# A Nanobody Against a Cyanovirin-N Domain Protein: Side Chains at the Interface

The target is the cyanovirin-N domain-containing protein of *Rhizoctonia solani*.

Target sequence: MPDLRSFDTCQNMRIKQYNWLVATTTTHSGQEAESEIDLNEFIGMGGVKAYWGGRNLSLFSTHLRMDGTVLQFTMVKMSGPKYDPIIEYEDGSINLKEHIWVDHEGKLVYVS

Starting nanobody, numbered sequentially along the chain: EVQLVESGGGLVQAGGSLRLSCVASGIDFGEHAMAWYRQPPGNERDWVATIFRINTFYADSVKGRFTVSRDNAKNTLYLQMNSLEPEDTATYYCWDYYSKIWGQGTLVTVSS

Every structure and every change in binding described here was computed, and none was confirmed by measurement.

## 1. T50I + N55G + Y97F + Y98D

Binding to the target under T50I + N55G + Y97F + Y98D is predicted to be severely impaired, so the starting design remained the incumbent, the best design so far. In CDR3, Y97 had packed against the target's I87, and Y98 against its H63 and Y89; in CDR2, T50 and N55 made only slight contact. The variant had no reliable predicted placement. Y98D probably hurt, since a small charged side chain replaces a broad aromatic one, but the four replacements cannot be separated.

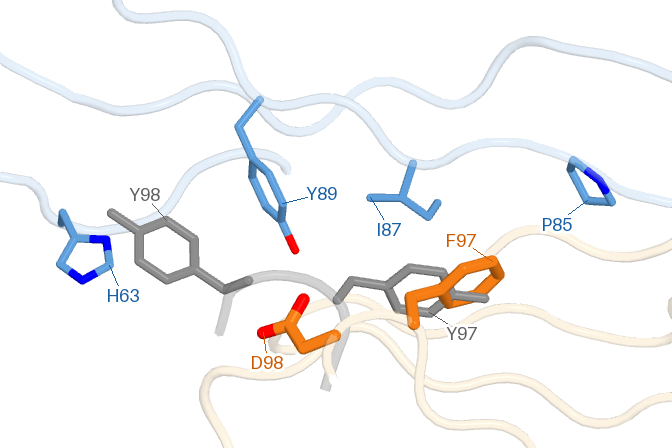
Y97F and Y98D near target residues H63, P85, I87 and Y89, with old side chains in gray, new ones in orange and the target in blue. The close-ups each come from a single predicted structure, whose polar contacts are dashed; the discussion ignores those that don't recur across predictions.

## 2. D28T + R53K + Y98F

There is reason to expect that D28T + R53K + Y98F makes binding to the target weaker, and the incumbent stayed. R53, in CDR2, had hydrogen-bonded through its side chain to the backbone of the target's S58 and S61 while resting on L59. D28 in CDR1 only brushed Y18. No dependable pose emerged for the variant. Lysine keeps arginine's charge but has fewer groups for hydrogen bonding, a possible part of the loss.

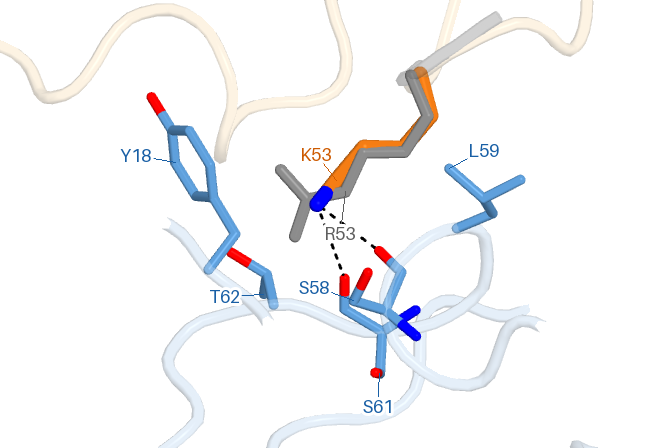
R53K near target residues Y18, S58, L59, S61 and T62.

## 3. R53Y + Y98L

Probably, R53Y + Y98L leaves the binder binding the target far less tightly; the incumbent was kept. R53Y removes the positive charge that accompanied the hydrogen bonds to the target's S58 and S61, and Y98L removes the aromatic ring set against H63 and Y89. Where the variant would sit could not be predicted with confidence. Both losses may have contributed.

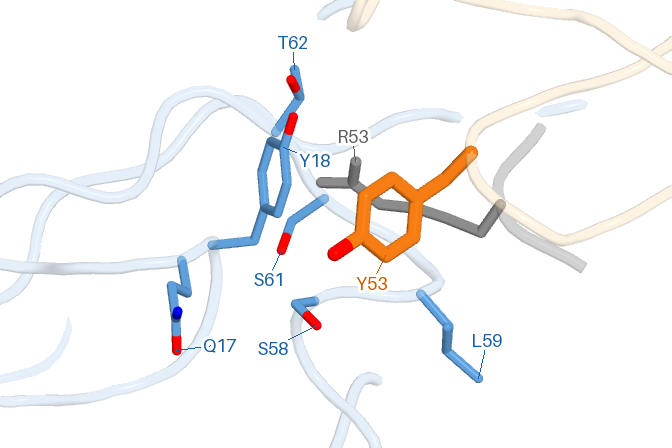
R53Y near target residues Q17, Y18, S58, L59, S61 and T62.

## 4. G30D + H32N

Binding to the target under G30D + H32N is predicted to be impaired, and the incumbent held. Both positions lie in CDR1, where G30 lightly touched the target's Y18 and H32 its H63. The variant's pose was too uncertain to show what replaced those touches. Such slight starting contacts do not explain the loss.

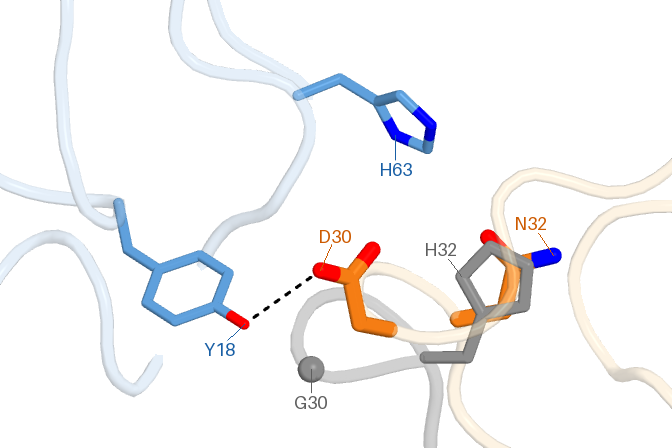
G30D and H32N near target residues Y18 and H63.

## 5. E31F + F52Y + I54V

There is reason to expect that E31F + F52Y + I54V makes binding to the target much weaker, so the incumbent stayed. E31, in CDR1, had packed on the target's Y18 and H63, with side-chain hydrogen bonds to T62 and the backbone of H63, and a further bond from its own backbone to T62. In CDR2, F52 packed on V76 and I54 grazed L59. The new arrangement was unresolved. Phenylalanine at 31 cannot supply the side-chain hydrogen bonds, a likely cost.

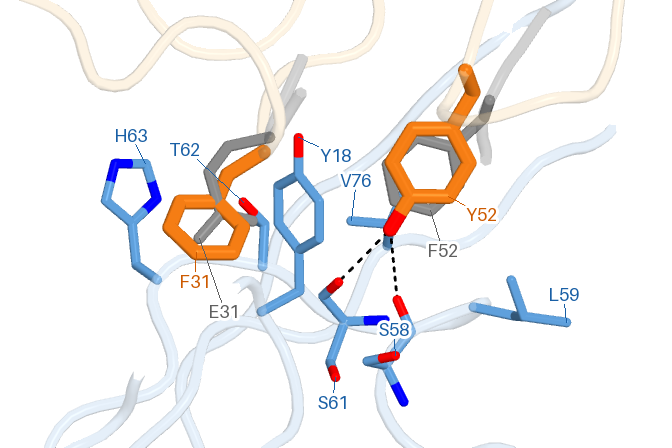
E31F and F52Y near target residues Y18, S58, L59, S61, T62, H63 and V76.

## 6. G30I + E31M + F52S + F57L

Probably, G30I + E31M + F52S + F57L leaves the binder binding the target far less tightly, and the incumbent was retained. Methionine cannot replace E31's side-chain hydrogen bonds to the target's T62 and H63. F52S puts a small polar group where a ring had met V76, and F57L, also in CDR2, removes the ring that lay on M78. The model gave no trustworthy pose, so the damage cannot be divided among them.

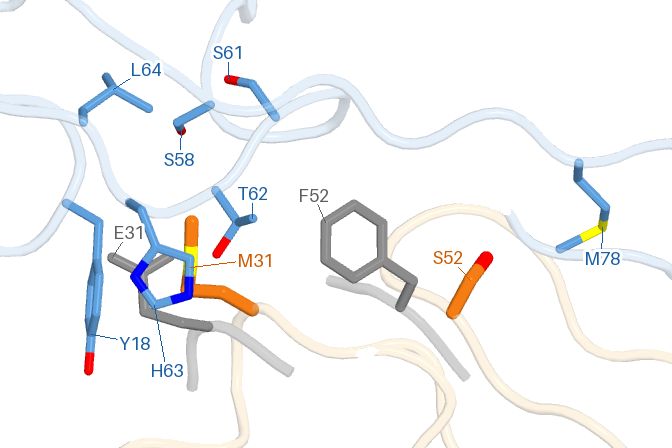
E31M and F52S near target residues Y18, S58, S61, T62, H63, L64 and M78.

## 7. G30S + F52E + R53K + Y98W

Binding to the target under G30S + F52E + R53K + Y98W is predicted to be impaired, leaving the incumbent in place. F52 had packed on the target's V76, R53 had bonded to the backbone of S58 and S61, and Y98 had covered H63 and Y89. None of these contacts could be traced with confidence afterwards. A charged glutamate suits the nonpolar V76 poorly, which may account for some of the loss.

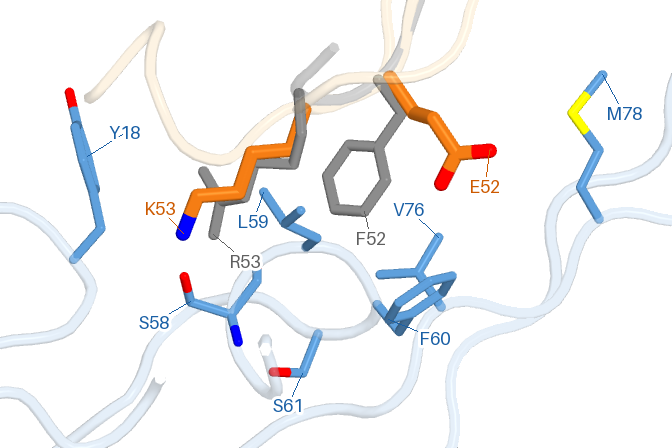
R53K and F52E, with the variant laid onto the earlier design's pose, near target residues Y18, S58, L59, F60, S61, V76 and M78.

## 8. E31T + T50N + F52V + Y98V

There is reason to expect that E31T + T50N + F52V + Y98V makes binding to the target much weaker; the incumbent stayed. Threonine is shorter than E31 and uncharged, so it may not reach the same partners at the target's T62 and H63. Valine at 52 and 98 gives up two aromatic surfaces, one facing V76 and the other H63 and Y89. T50 had merely skimmed M78 and P85. The resulting pose was not credible enough to assign contacts.

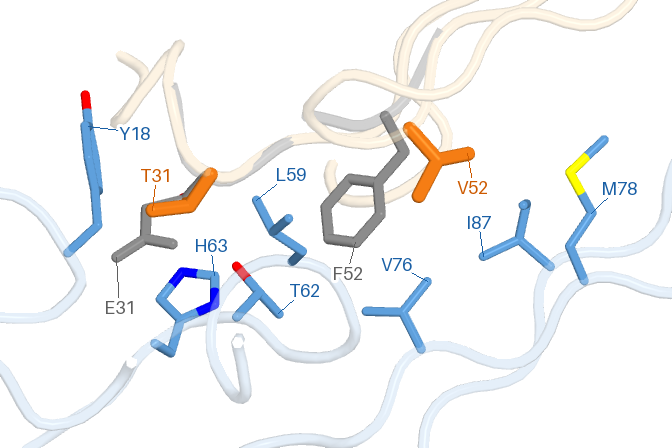
E31T and F52V, with the variant laid onto the earlier design's pose, near target residues Y18, L59, T62, H63, V76, M78 and I87.

## 9. T50V + F52V

Probably, T50V + F52V leaves the binder binding the target far less tightly, and the incumbent was unchanged. Both residues are in CDR2: T50 lightly touched the target's M78 and P85, while F52 packed on V76. Valine is nonpolar, as phenylalanine is, but much smaller, so lost contact area at 52 is a plausible cause. The variant's position on the target remained unclear.

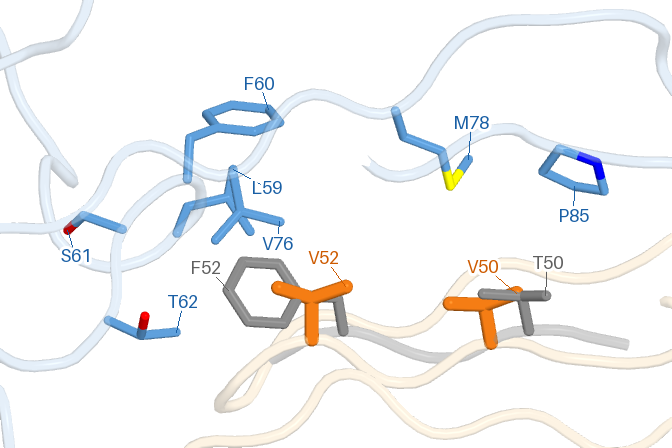
T50V and F52V near target residues L59, F60, S61, T62, V76, M78 and P85.

## 10. F52Y + I54V + F57W + Y97F

Binding to the target under F52Y + I54V + F57W + Y97F is predicted to be severely impaired, and the incumbent remained. Before the change, F52 met the target's V76, F57 met M78 and Y97 met I87, with I54 just touching L59. Three of the replacements keep an aromatic ring, and the fourth is only slightly smaller. With no firm pose, the contacts do not explain so large a loss.

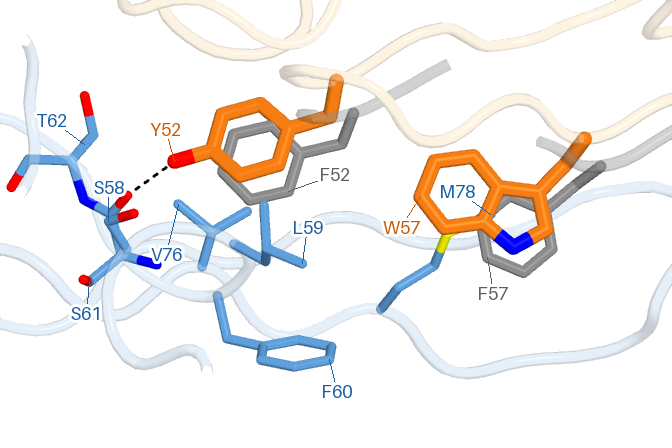
F52Y and F57W near target residues S58, L59, F60, S61, T62, V76 and M78.

## 11. A33W + Y98M

There is reason to expect that A33W + Y98M makes binding to the target much weaker, so the incumbent stood. A33, in CDR1, had made slight contact with the target's I87 and Y89, and Y98 had packed on H63 and Y89. The prediction did not settle on an interface. Tryptophan is far bulkier than alanine and may crowd this region, while methionine lacks tyrosine's ring.

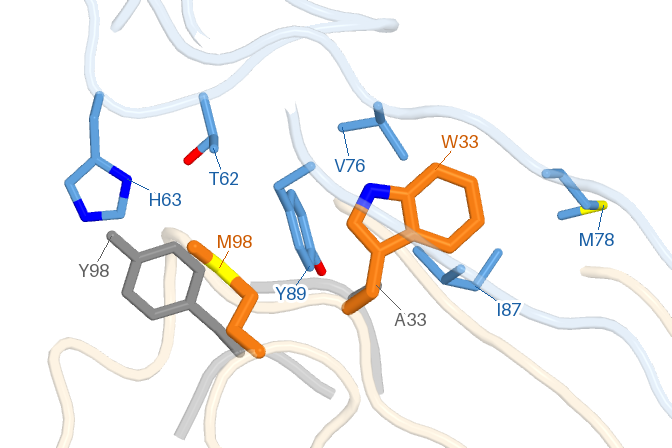
A33W and Y98M near target residues T62, H63, V76, M78, I87 and Y89.

## 12. F52W + I54V

Probably, F52W + I54V leaves the binder binding the target more tightly, and this variant became the incumbent. F52 had packed only on the target's V76. W52 kept that contact, reached L59, S61 and T62 as well, and formed a side-chain hydrogen bond to the backbone of L59. V54 still only grazed L59. Tryptophan's larger aromatic surface is the likelier source of the gain, though the two replacements were not tested apart.

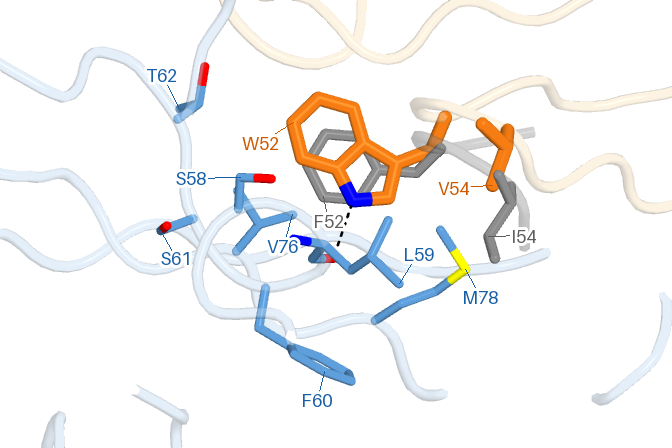
F52W and I54V near target residues S58, L59, F60, S61, T62, V76 and M78.

## 13. A33P + W52F + N55M + S99D

Binding to the target under A33P + W52F + N55M + S99D is predicted to be improved, and the variant became the incumbent. W52F gave up the hydrogen bond to L59 and kept only V76. In return, P33 packed on the target's I87, and M55, in CDR2, covered L59, which N55 had not reached. The unchanged D28 gained a hydrogen bond to Y18, and the backbone of Y97 gained one to Y89. D99, in CDR3, made no lasting contact. New nonpolar contacts from 33 and 55 may have outweighed the loss at 52.

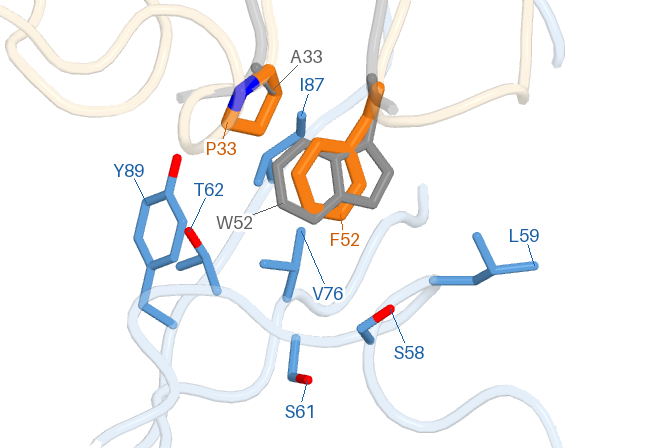
W52F and A33P near target residues S58, L59, S61, T62, V76, I87 and Y89.

## 14. V54I + M55N

There is reason to expect that V54I + M55N makes binding to the target weaker, so the incumbent stayed. I54 packed on the target's L59 more fully than V54 had, but N55 lost the contact that M55 made with the same residue. Polar asparagine is a poorer match for leucine, and that loss probably outweighed the gain next door.

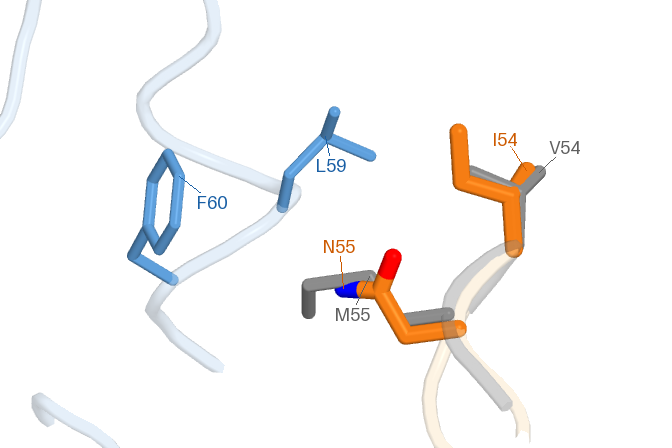
M55N and V54I near target residues L59 and F60.

## 15. F29I + V54I + M55R

Probably, F29I + V54I + M55R leaves the binder binding the target more tightly, and it became the incumbent. R55 exchanged M55's packing on the target's L59 for a side-chain hydrogen bond to that residue's backbone, and also packed on F60. I54 now packed on L59, and the unchanged F52 spread onto F60 and T62. Position 29, in CDR1, touched nothing on the target before or after. Arginine's combination of length and polarity plausibly helped.

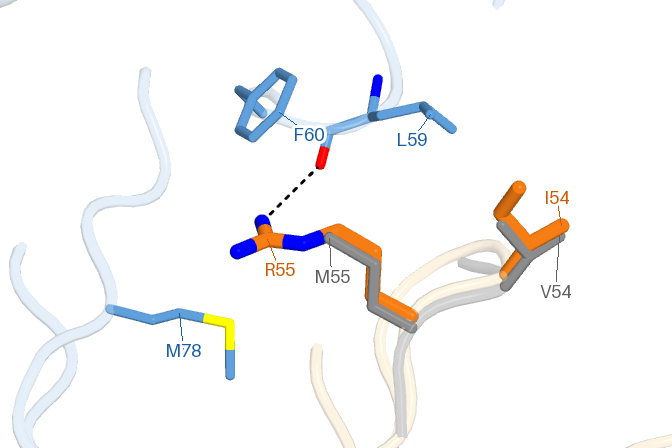
M55R and V54I near target residues L59, F60 and M78.

## 16. F52L + R55I

Binding to the target under F52L + R55I is predicted to be impaired, and the incumbent was kept. F52 had packed on the target's L59, F60, S61, T62 and V76; L52 kept only V76. I55 lost the hydrogen bond to L59 and scarcely met F60. New contacts from P33 to V76 and from N72 to Y18 did not compensate. Leucine's smaller, nonaromatic side chain probably covers less of this surface.

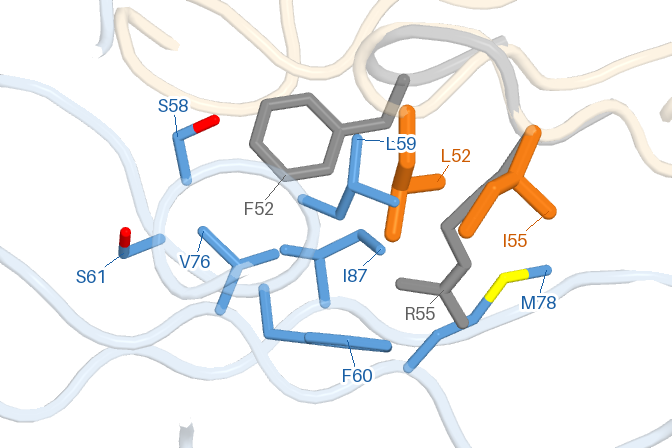
F52L and R55I near target residues S58, L59, F60, S61, V76, M78 and I87.

## 17. F52A + I54V + F57L + Y97F

There is reason to expect that F52A + I54V + F57L + Y97F makes binding to the target much weaker; the incumbent stayed. A52 abandoned all five of F52's contacts and touched only the target's M78. V54 held L59 and added F60, and L57 kept M78 and P81. F97 still packed on I87 but lost its backbone hydrogen bond to Y89. Elsewhere, R55 lost its bond to L59 and W47 its packing on K82 and Y83, while Y98 gained T62. Alanine's small size at 52 is a likely contributor.

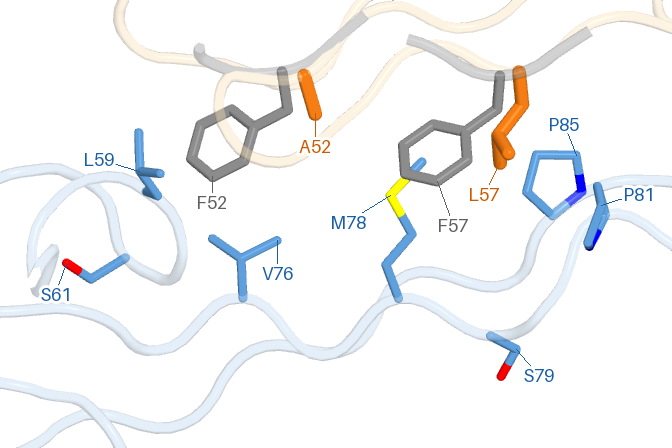
F52A and F57L near target residues L59, S61, V76, M78, S79, P81 and P85.

## 18. D28E + R53I

Probably, D28E + R53I leaves the binder binding the target far less tightly, so the incumbent remained. D28 had packed on and hydrogen-bonded to the target's Y18; R53 had packed on Y18 and L59 and bonded to the backbone of S58 and S61. No convincing pose was found for the variant. Isoleucine cannot make R53's side-chain hydrogen bonds, whereas glutamate at least preserves the charge at 28.

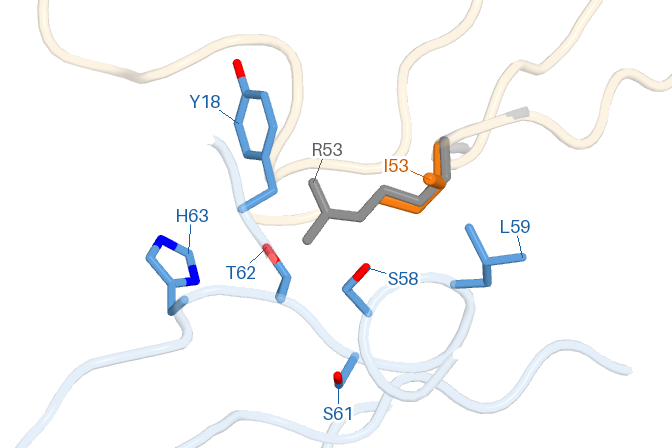
R53I near target residues Y18, S58, L59, S61, T62 and H63.

## 19. H32N + Y97F

Binding to the target under H32N + Y97F is predicted to be impaired, and the incumbent held. H32 had packed on and hydrogen-bonded to the target's H63; N32 only skimmed T62 and H63. F97 kept both the packing on I87 and the backbone bond to Y89. The framework residues Y37 and W47 also lost packing on D84. Loss of the histidine's contacts is the more visible cause.

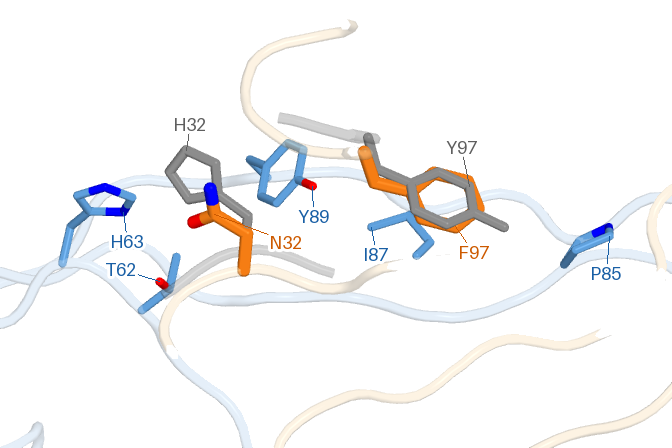
Y97F and H32N near target residues T62, H63, P85, I87 and Y89.

## The best design

The strongest predicted binder was the variant from trial 15, modelled as binding far better than the start. It differs from the starting nanobody by F29I + A33P + N55R + S99D.

Final sequence: EVQLVESGGGLVQAGGSLRLSCVASGIDIGEHPMAWYRQPPGNERDWVATIFRIRTFYADSVKGRFTVSRDNAKNTLYLQMNSLEPEDTATYYCWDYYDKIWGQGTLVTVSS

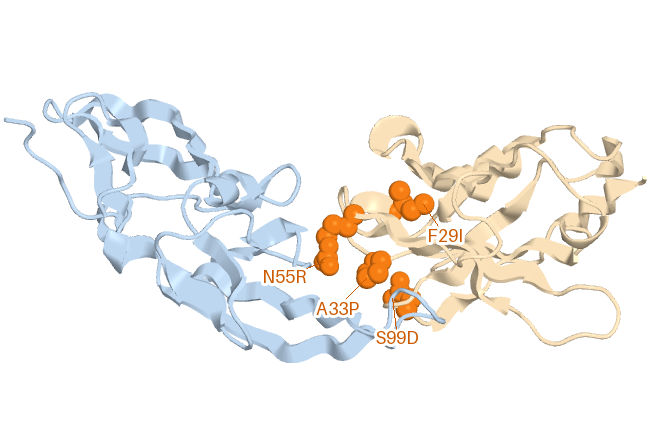
The whole final complex, with the target in pale blue, the binder in pale orange and the side chains that differ from the start as orange spheres.

## What this target wants from a binder

The predictions favor a CDR1 that is polar where it meets the target's Y18, T62 and H63. E31 carries much of this, and F, M and T there all appeared in losing variants. D28 and H32 add hydrogen bonds. Proline at 33 came in with an improvement and packs on I87; tryptophan there accompanied a large loss.

In CDR2, position 52 favors a broad aromatic side chain: F and W both served in improved designs, while A, S, V, L and E did not. Tyrosine also failed twice, always in company, so a ring alone may not suffice. R53 is best kept, since K, Y and I all coincided with losses. Position 55 favors a long side chain reaching L59 or F60, with arginine in the best design. Position 54 tolerates I or V, and F57 is best left alone.

In CDR3, Y98 suits H63 and Y89, and every replacement tried there accompanied a loss. Y97F also appeared only in losing sets, although its contacts could survive. Framework residues Y37 and W47 support the target's 81–85 loop.

What to avoid, on these predictions, is shrinking the aromatic positions or removing the polar groups of E31 and R53. Most of these lessons come from combined replacements, so the share of each position remains uncertain.